Nanobody mutations against the bacterial nucleoid-associated protein A2Y70_08835

The surface this nanobody covers on A2Y70_08835 consists of a glycine-rich loop, the strands on either side of it and a neighbouring helix bearing both acidic and hydrophobic side chains. Every structure here is modelled, and every effect on binding comes from calculation rather than experiment.

Target sequence: MKNVMDLQKMMKAAKEMQDRLQQELAALRVEGSSGGGMVSLVLDGHKALQSIRIEPEVADKNEVEMLQDLIVAAFNDAAAKVDEALAQKLGGLGGGLKIPGLF

Starting nanobody: DVQLVESGGGLVQAGGSLRLSCAASGFTIGDARMYWGRQAPGKGREWVSDIQRGSGITYYASSVKGRFTISRDNAKNTLYLQMNNLKPEDTALYYCVKEVKDEEGRYKNVWGQGTQVTVSS

Predicted starting complex, target first:
């Protein structure tokens, strides 16, 4: 193994890369939708919900189960798109290197 | 060149069944979020059912849940809608829809031409 100075340089580079990736995750905005667009929402790169839009037609007290299903579907749609976006960013950064904790 | 061609519509008596098909070309259907919509005479477009890409999790409008089943056959690159216990209010033009990604990474929809379903009482 190399000396302590080389290890510190490698760990600093890894932290800077992780910090950049976390910043990109927080800034990412991905829209998911369901019901032909009657429910749409936005997640960030951590899959944190940023906003939701529900068309009035589906906000019916007699259709609560359908609305619940549409919200779940829209979230899962956006989450899959976040995973896809992350895969593209990491493919450009690491040439196939997988970084623990980012996935 | 994304193309969606629906078929299987027709005239059927109430209580009957039909199976709609959407033959897809220009993409692999398992990699896309697909759904069925319909438009009844004098009404706006209504979402019917969708199927998630990859996972294949399915969702249904409350008006068809329990009677309609969406599915896909990746080997035939075809989306299906099995419609059972049909009612006159199911009369509509049925079309399949594929989500596509534009050059800026935004999602939009491509619609088929539709297949007519008419349910007589």
């Amino acid at each position: 193994m190399k000396n302590v100075m080389d290890l510190q340089k490698m760990m600093k580079a890894a932290k800077e890369m992780q910090d950049r990736l976390q910043q990109e995750l927080a800034a990412l905005r991905v829209e998911g939708s369901s019901g032909g667009g009657m429910v749409s929402l936005v997640l960030d790169g951590h899959k944190a919900l940023q906003s939701i839009r529900i068309e009035p037609e589906v906000a019916d007290k007699n259709e609560v189960e359908m609305l619940q299903d549409l919200i779940v579907a829209a979230f899962n749609d956006a989450a899959a798109k976040v995973d896809e976006a992350l895969a593209q960013k990491l493919g450009g950064l690491g040439g196939g290197l997988k970084i623990p904790g980012l996935f | 060149d994304v193309q969606l061609v629906e078929s299987g519509g027709g005239l059927v008596q109430a209580g009957g069944s039909l199976r709609l098909s959407c033959a897809a070309s220009g993409f692999t259907i398992g990699d896309a979020r697909m759904y069925w919509g319909r438009q009844a005479p004098g009404k706006g477009r209504e979402w019917v059912s969708d199927i998630q890409r990859g996972s294949g999790i399915t969702y249904y409008a409350s008006s068809v849940k329990g009677r309609f089943t969406i599915s896909r056959d990746n080997a035939k690159n075809t989306l299906y809608l099995q419609m059972n216990n049909l009612k006159p209010e199911d009369t509509a033009l049925y079309y399949c829809v594929k989500e596509v990604k534009d050059e800026e990474g935004r999602y939009k929809n491509v619609w088929g031409q539709g297949t007519q379903v008419t349910v007589s009482s």

Numbering runs sequentially along each chain, not by an antibody scheme. Each step mutates the template, meaning the best design so far.

1. E99D, in CDR3, is predicted to weaken binding. The glutamate forms a salt bridge with target K81 while sitting near the like-charged target D77. Aspartate keeps the charge but is one carbon shorter, so reach may matter, although the variant cannot be placed reliably enough to tell. E99 stays.

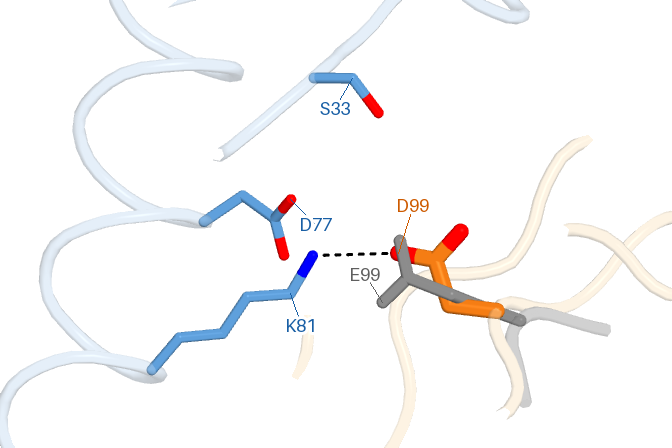
E99D beside target S33, D77 and K81, with the old side chain in gray, the new one in orange and target residues in blue. Dashes in these pictures mark polar contacts in a single prediction; the text goes by what most predictions agree on, which may be fewer bonds.

2. K101Y, also in CDR3, scores below the template. The lysine has no stable contact with the target here, and the tyrosine variant has no dependable binding geometry, so contacts do not explain the drop.

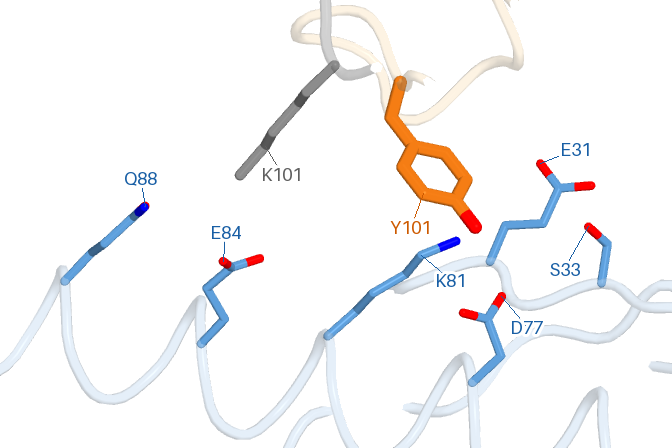
K101Y laid onto the template's pose, with target residues including E31, K81 and E84.

3. D50S, in CDR2, is expected to reduce affinity. The aspartate only grazes target S34 and G35. Serine is shorter and uncharged, but the variant's placement is uncertain and the cause remains unclear.

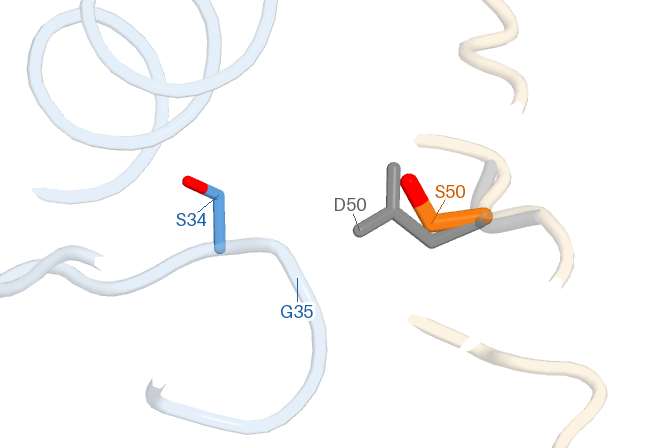
D50S laid onto the template's pose, next to target S34 and G35.

4. With Y107D in CDR3, the prediction is weaker binding. The tyrosine rests against target K81. Aspartate could in principle pair with that lysine, yet no convincing complex emerges, suggesting that the ring's broad surface is worth more than a negative charge.

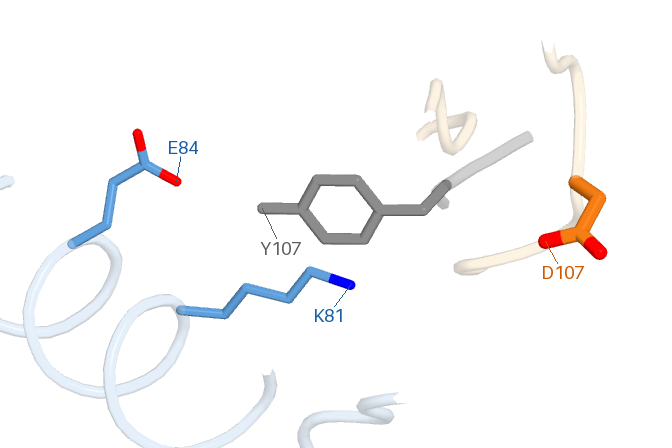
Y107D laid onto the template's pose, near target K81 and E84.

5. R33K, in CDR1, is predicted to strengthen binding. Arginine hydrogen-bonds to the backbone of target S33. Lysine keeps that bond, adds one to the serine's side chain and lies against target D77 in a salt bridge. Its compact charged tip seems to fit better between strand and helix, despite the nearby positive charge of target K81. This becomes the template.

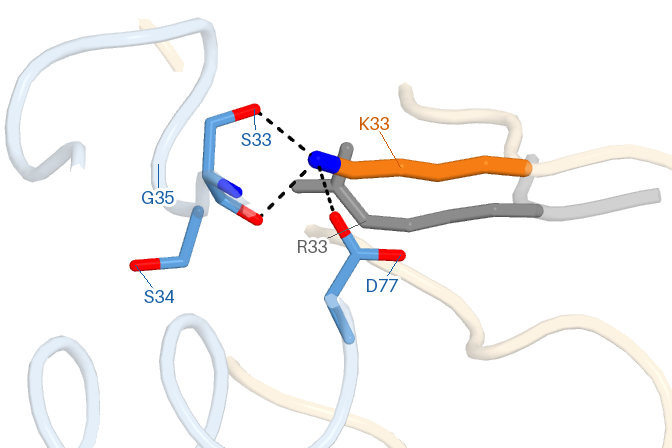
R33K with target S33, S34, G35 and D77.

6. Y35R, in CDR1, scores far below the new template. The tyrosine lies on target G36, whereas the arginine variant finds no reliable position. Glycine leaves the backbone exposed, and that flat surface probably suits a ring better than a long, charged side chain.

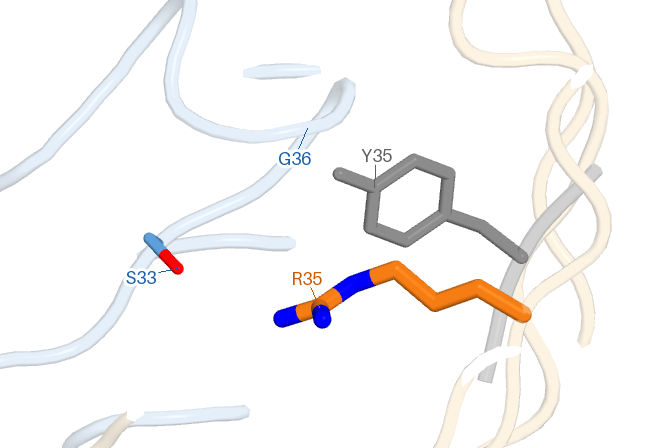
Y35R with target S33 and G36.

7. D50S, now alongside K33, is again predicted to weaken binding. In this template the aspartate hydrogen-bonds to the backbone of target G35. Serine may be too short to do so, though the modelled complex is too uncertain to confirm it.

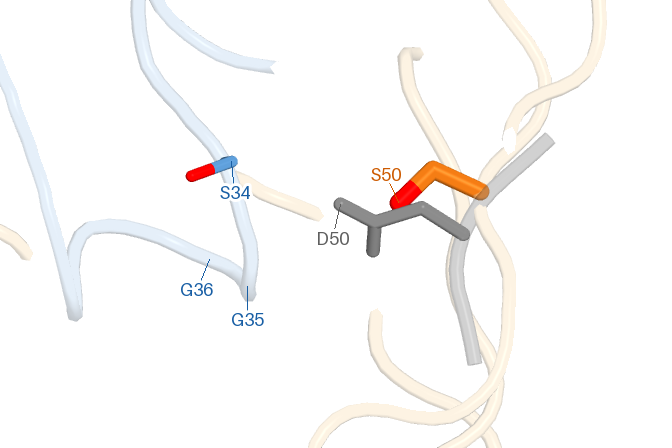
D50S beside target S34, G35 and G36.

8. Y35Q scores about level with the template. Glutamine only brushes target G36. Binder W47 picks up contact with that glycine but leaves target M66, and binder D50 loses its bond to target G35. The new tryptophan contact may offset the losses, so a ring is apparently not essential at position 35. The template keeps Y35.

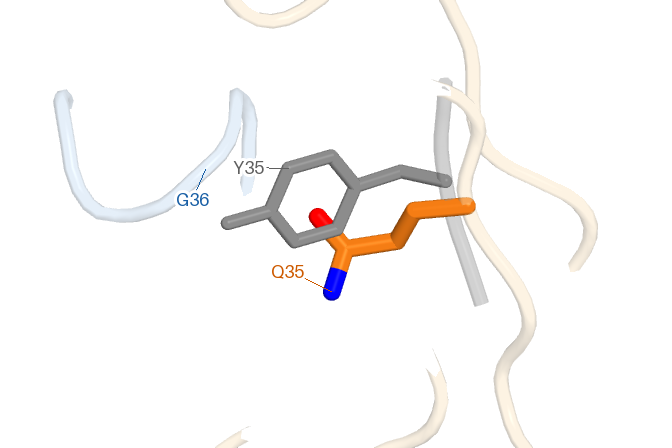
Y35Q beside target G36.

9. Y107F is expected to enhance affinity. The binder shifts, and the ring, now without its hydroxyl, leaves target K81 to cover target S33, G36, G37 and S40. Binder Y35 gains packing and a backbone hydrogen bond at target G35, and framework R45 forms a salt bridge with target E57. Binder K33 escapes the like charge of target K81 but stops packing against target D77, and binder W47 loses target M66. The benefit plausibly comes from the whole rearrangement around the loop. F107 is carried forward.

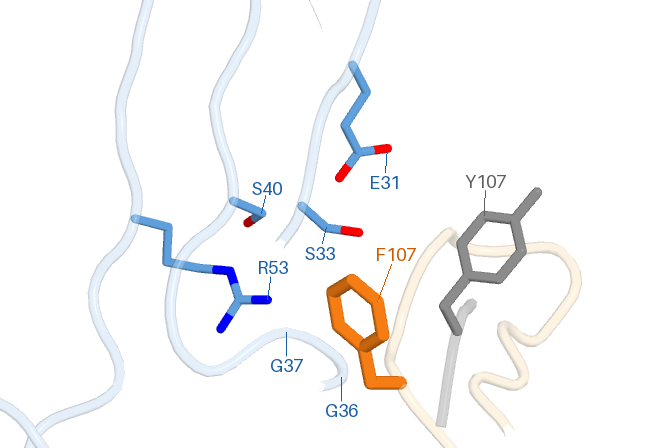
Y107F with the old binder laid onto the new pose, showing target residues including S33, G36, G37 and S40.

10. D50P is predicted to weaken binding sharply. The aspartate's hydrogen bond to the backbone of target G35 is one that a proline side chain cannot make. Proline may also distort CDR2, and the variant has no trustworthy docked arrangement.

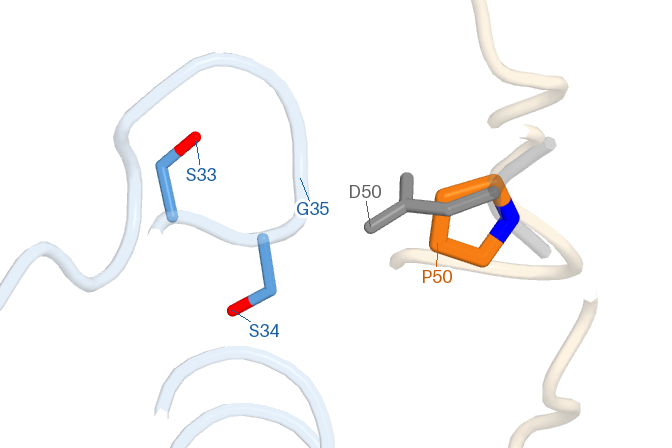
D50P laid onto the template's pose, with target S33, S34 and G35.

11. Y59F in CDR2 and E99D in CDR3 together score far below the template. The binder shifts, moving ring 59 from target A73 and N76 to target D69, L70 and A73. Binder E99 bonds to target S33 and rests on G36, whereas D99 pairs with target K81, close to the repelling D77. Binder K33 regains packing on target D77, but binder Y35 loses its hold on target G35, and binder R45 its salt bridge. Step 1 makes E99D a suspect, although the two mutations are not separated here.

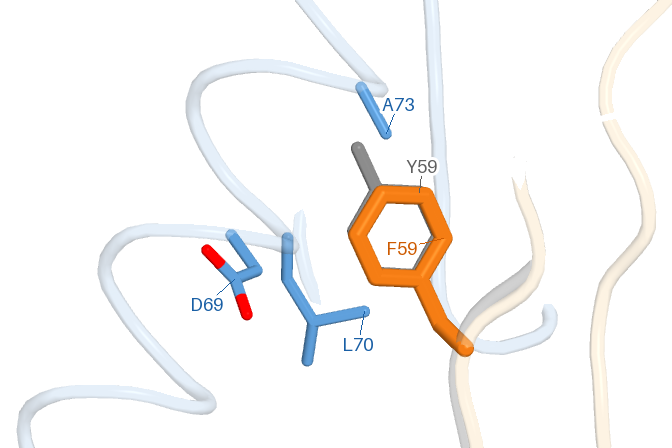
Y59F with the old binder laid onto the new pose, near target D69, L70 and A73.

12. Q52T in CDR2, combined with F107Y, is predicted to strengthen binding. Threonine gives up the glutamine's hydrogen bond to target D77, while binder Y59 gains packing on that residue and a bond to the backbone of target N76. Perhaps the smaller side chain makes room. The restored Y107 stays on target G36 and G37 and hydrogen-bonds to target E31. This comparison cannot divide the credit, and both mutations enter the template.

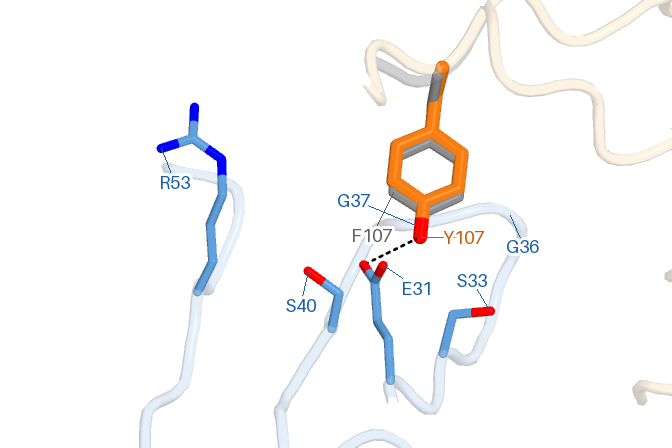
F107Y with target residues including E31, G36 and G37.

13. For K101Q, the expectation is reduced affinity. Unlike in step 2, the lysine now forms a salt bridge with target E31. Neutral glutamine hardly reaches that glutamate, so losing the charge pair is the likely cost.

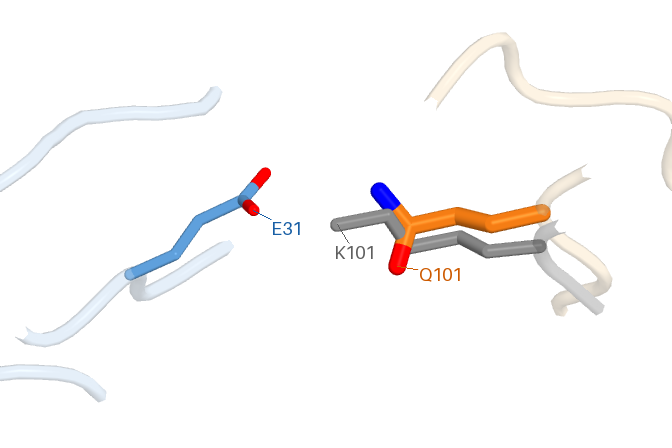
K101Q beside target E31.

14. Y35P with Y107K scores far below the template. Between them, the two tyrosines cover target G35, G36 and G37 and hydrogen-bond to target E31 and the G35 backbone. The double mutant cannot be positioned with confidence. Stripping both rings from the loop is a plausible cause, and proline may also strain the binder's fold.

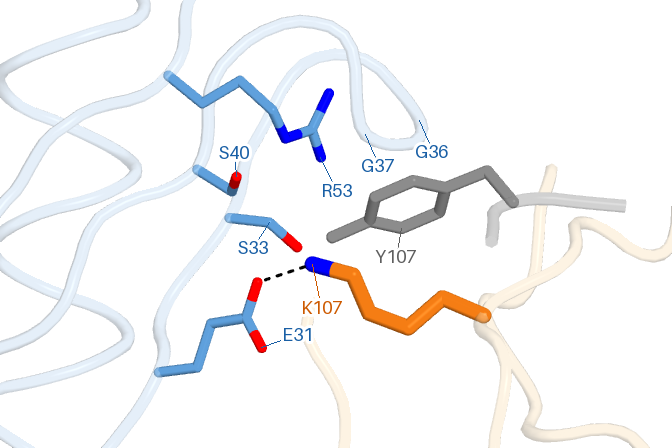
Y107K with target residues including E31, G36 and G37.

15. V100D and K108A, both in CDR3, leave predicted binding essentially unchanged. Neither position holds a steady contact with the target before or after. The salt bridge from binder R45 to target E57 disappears, which suggests that it contributes little. Neither mutation is kept.

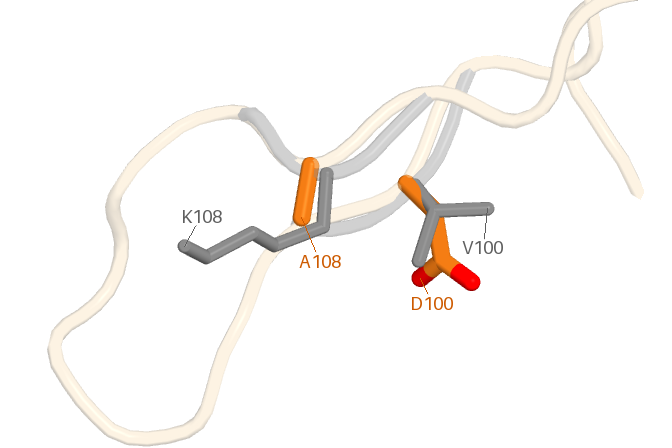
V100D and K108A, with no target residue close enough to draw.

16. D50H plus K101N is expected to reduce affinity greatly. Histidine still touches target S34 and reaches target A73, but lacks the aspartate's bond to the G35 backbone. Asparagine loses the salt bridge to target E31, and binder Y59 lets go of target D77. New contacts from binder E99 to target G36 and from binder Y107 to target S33 apparently fail to compensate. Either mutation, or both, could be responsible.

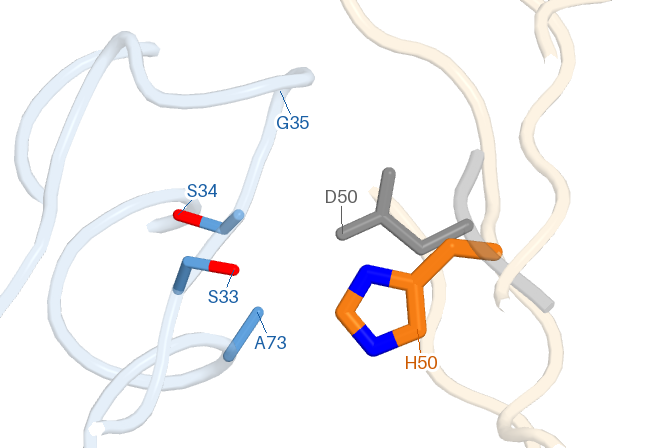
D50H with target S33, S34, G35 and A73.

The best design is the one from step 12, which differs from the start by R33K and Q52T. It scores far above the starting nanobody, and its interface is predicted with moderate confidence.

Final nanobody: DVQLVESGGGLVQAGGSLRLSCAASGFTIGDAKMYWGRQAPGKGREWVSDITRGSGITYYASSVKGRFTISRDNAKNTLYLQMNNLKPEDTALYYCVKEVKDEEGRYKNVWGQGTQVTVSS

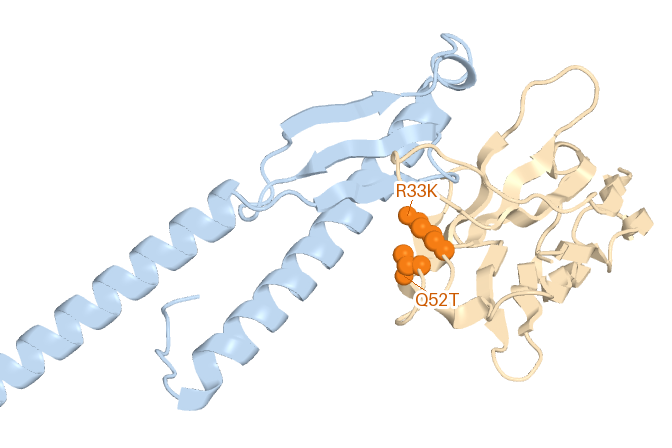
The whole final complex, with the target in pale blue, the binder in pale orange and the side chains changed by R33K and Q52T as orange spheres.

The predictions favor a binder that covers the target's glycine loop with flat side chains and hydrogen-bonds to its exposed backbone. Binder Y35, W47 and Y107 supply the rings, although glutamine is tolerated at 35 and phenylalanine also serves at 107. Aspartate at binder position 50 bonds to target G35, and glutamate at 99 has the length to reach target S33.

Around the loop, the models favor lysines facing acids: binder K33 at target D77, and binder K101 at target E31. Binder W47 and Y59 lie along the helix, with a small threonine at 52 in the best design. What they disfavor is proline in the loop-binding positions, charged replacements for the rings at 35 and 107, a shorter acid at 99, and the loss of D50 or K101.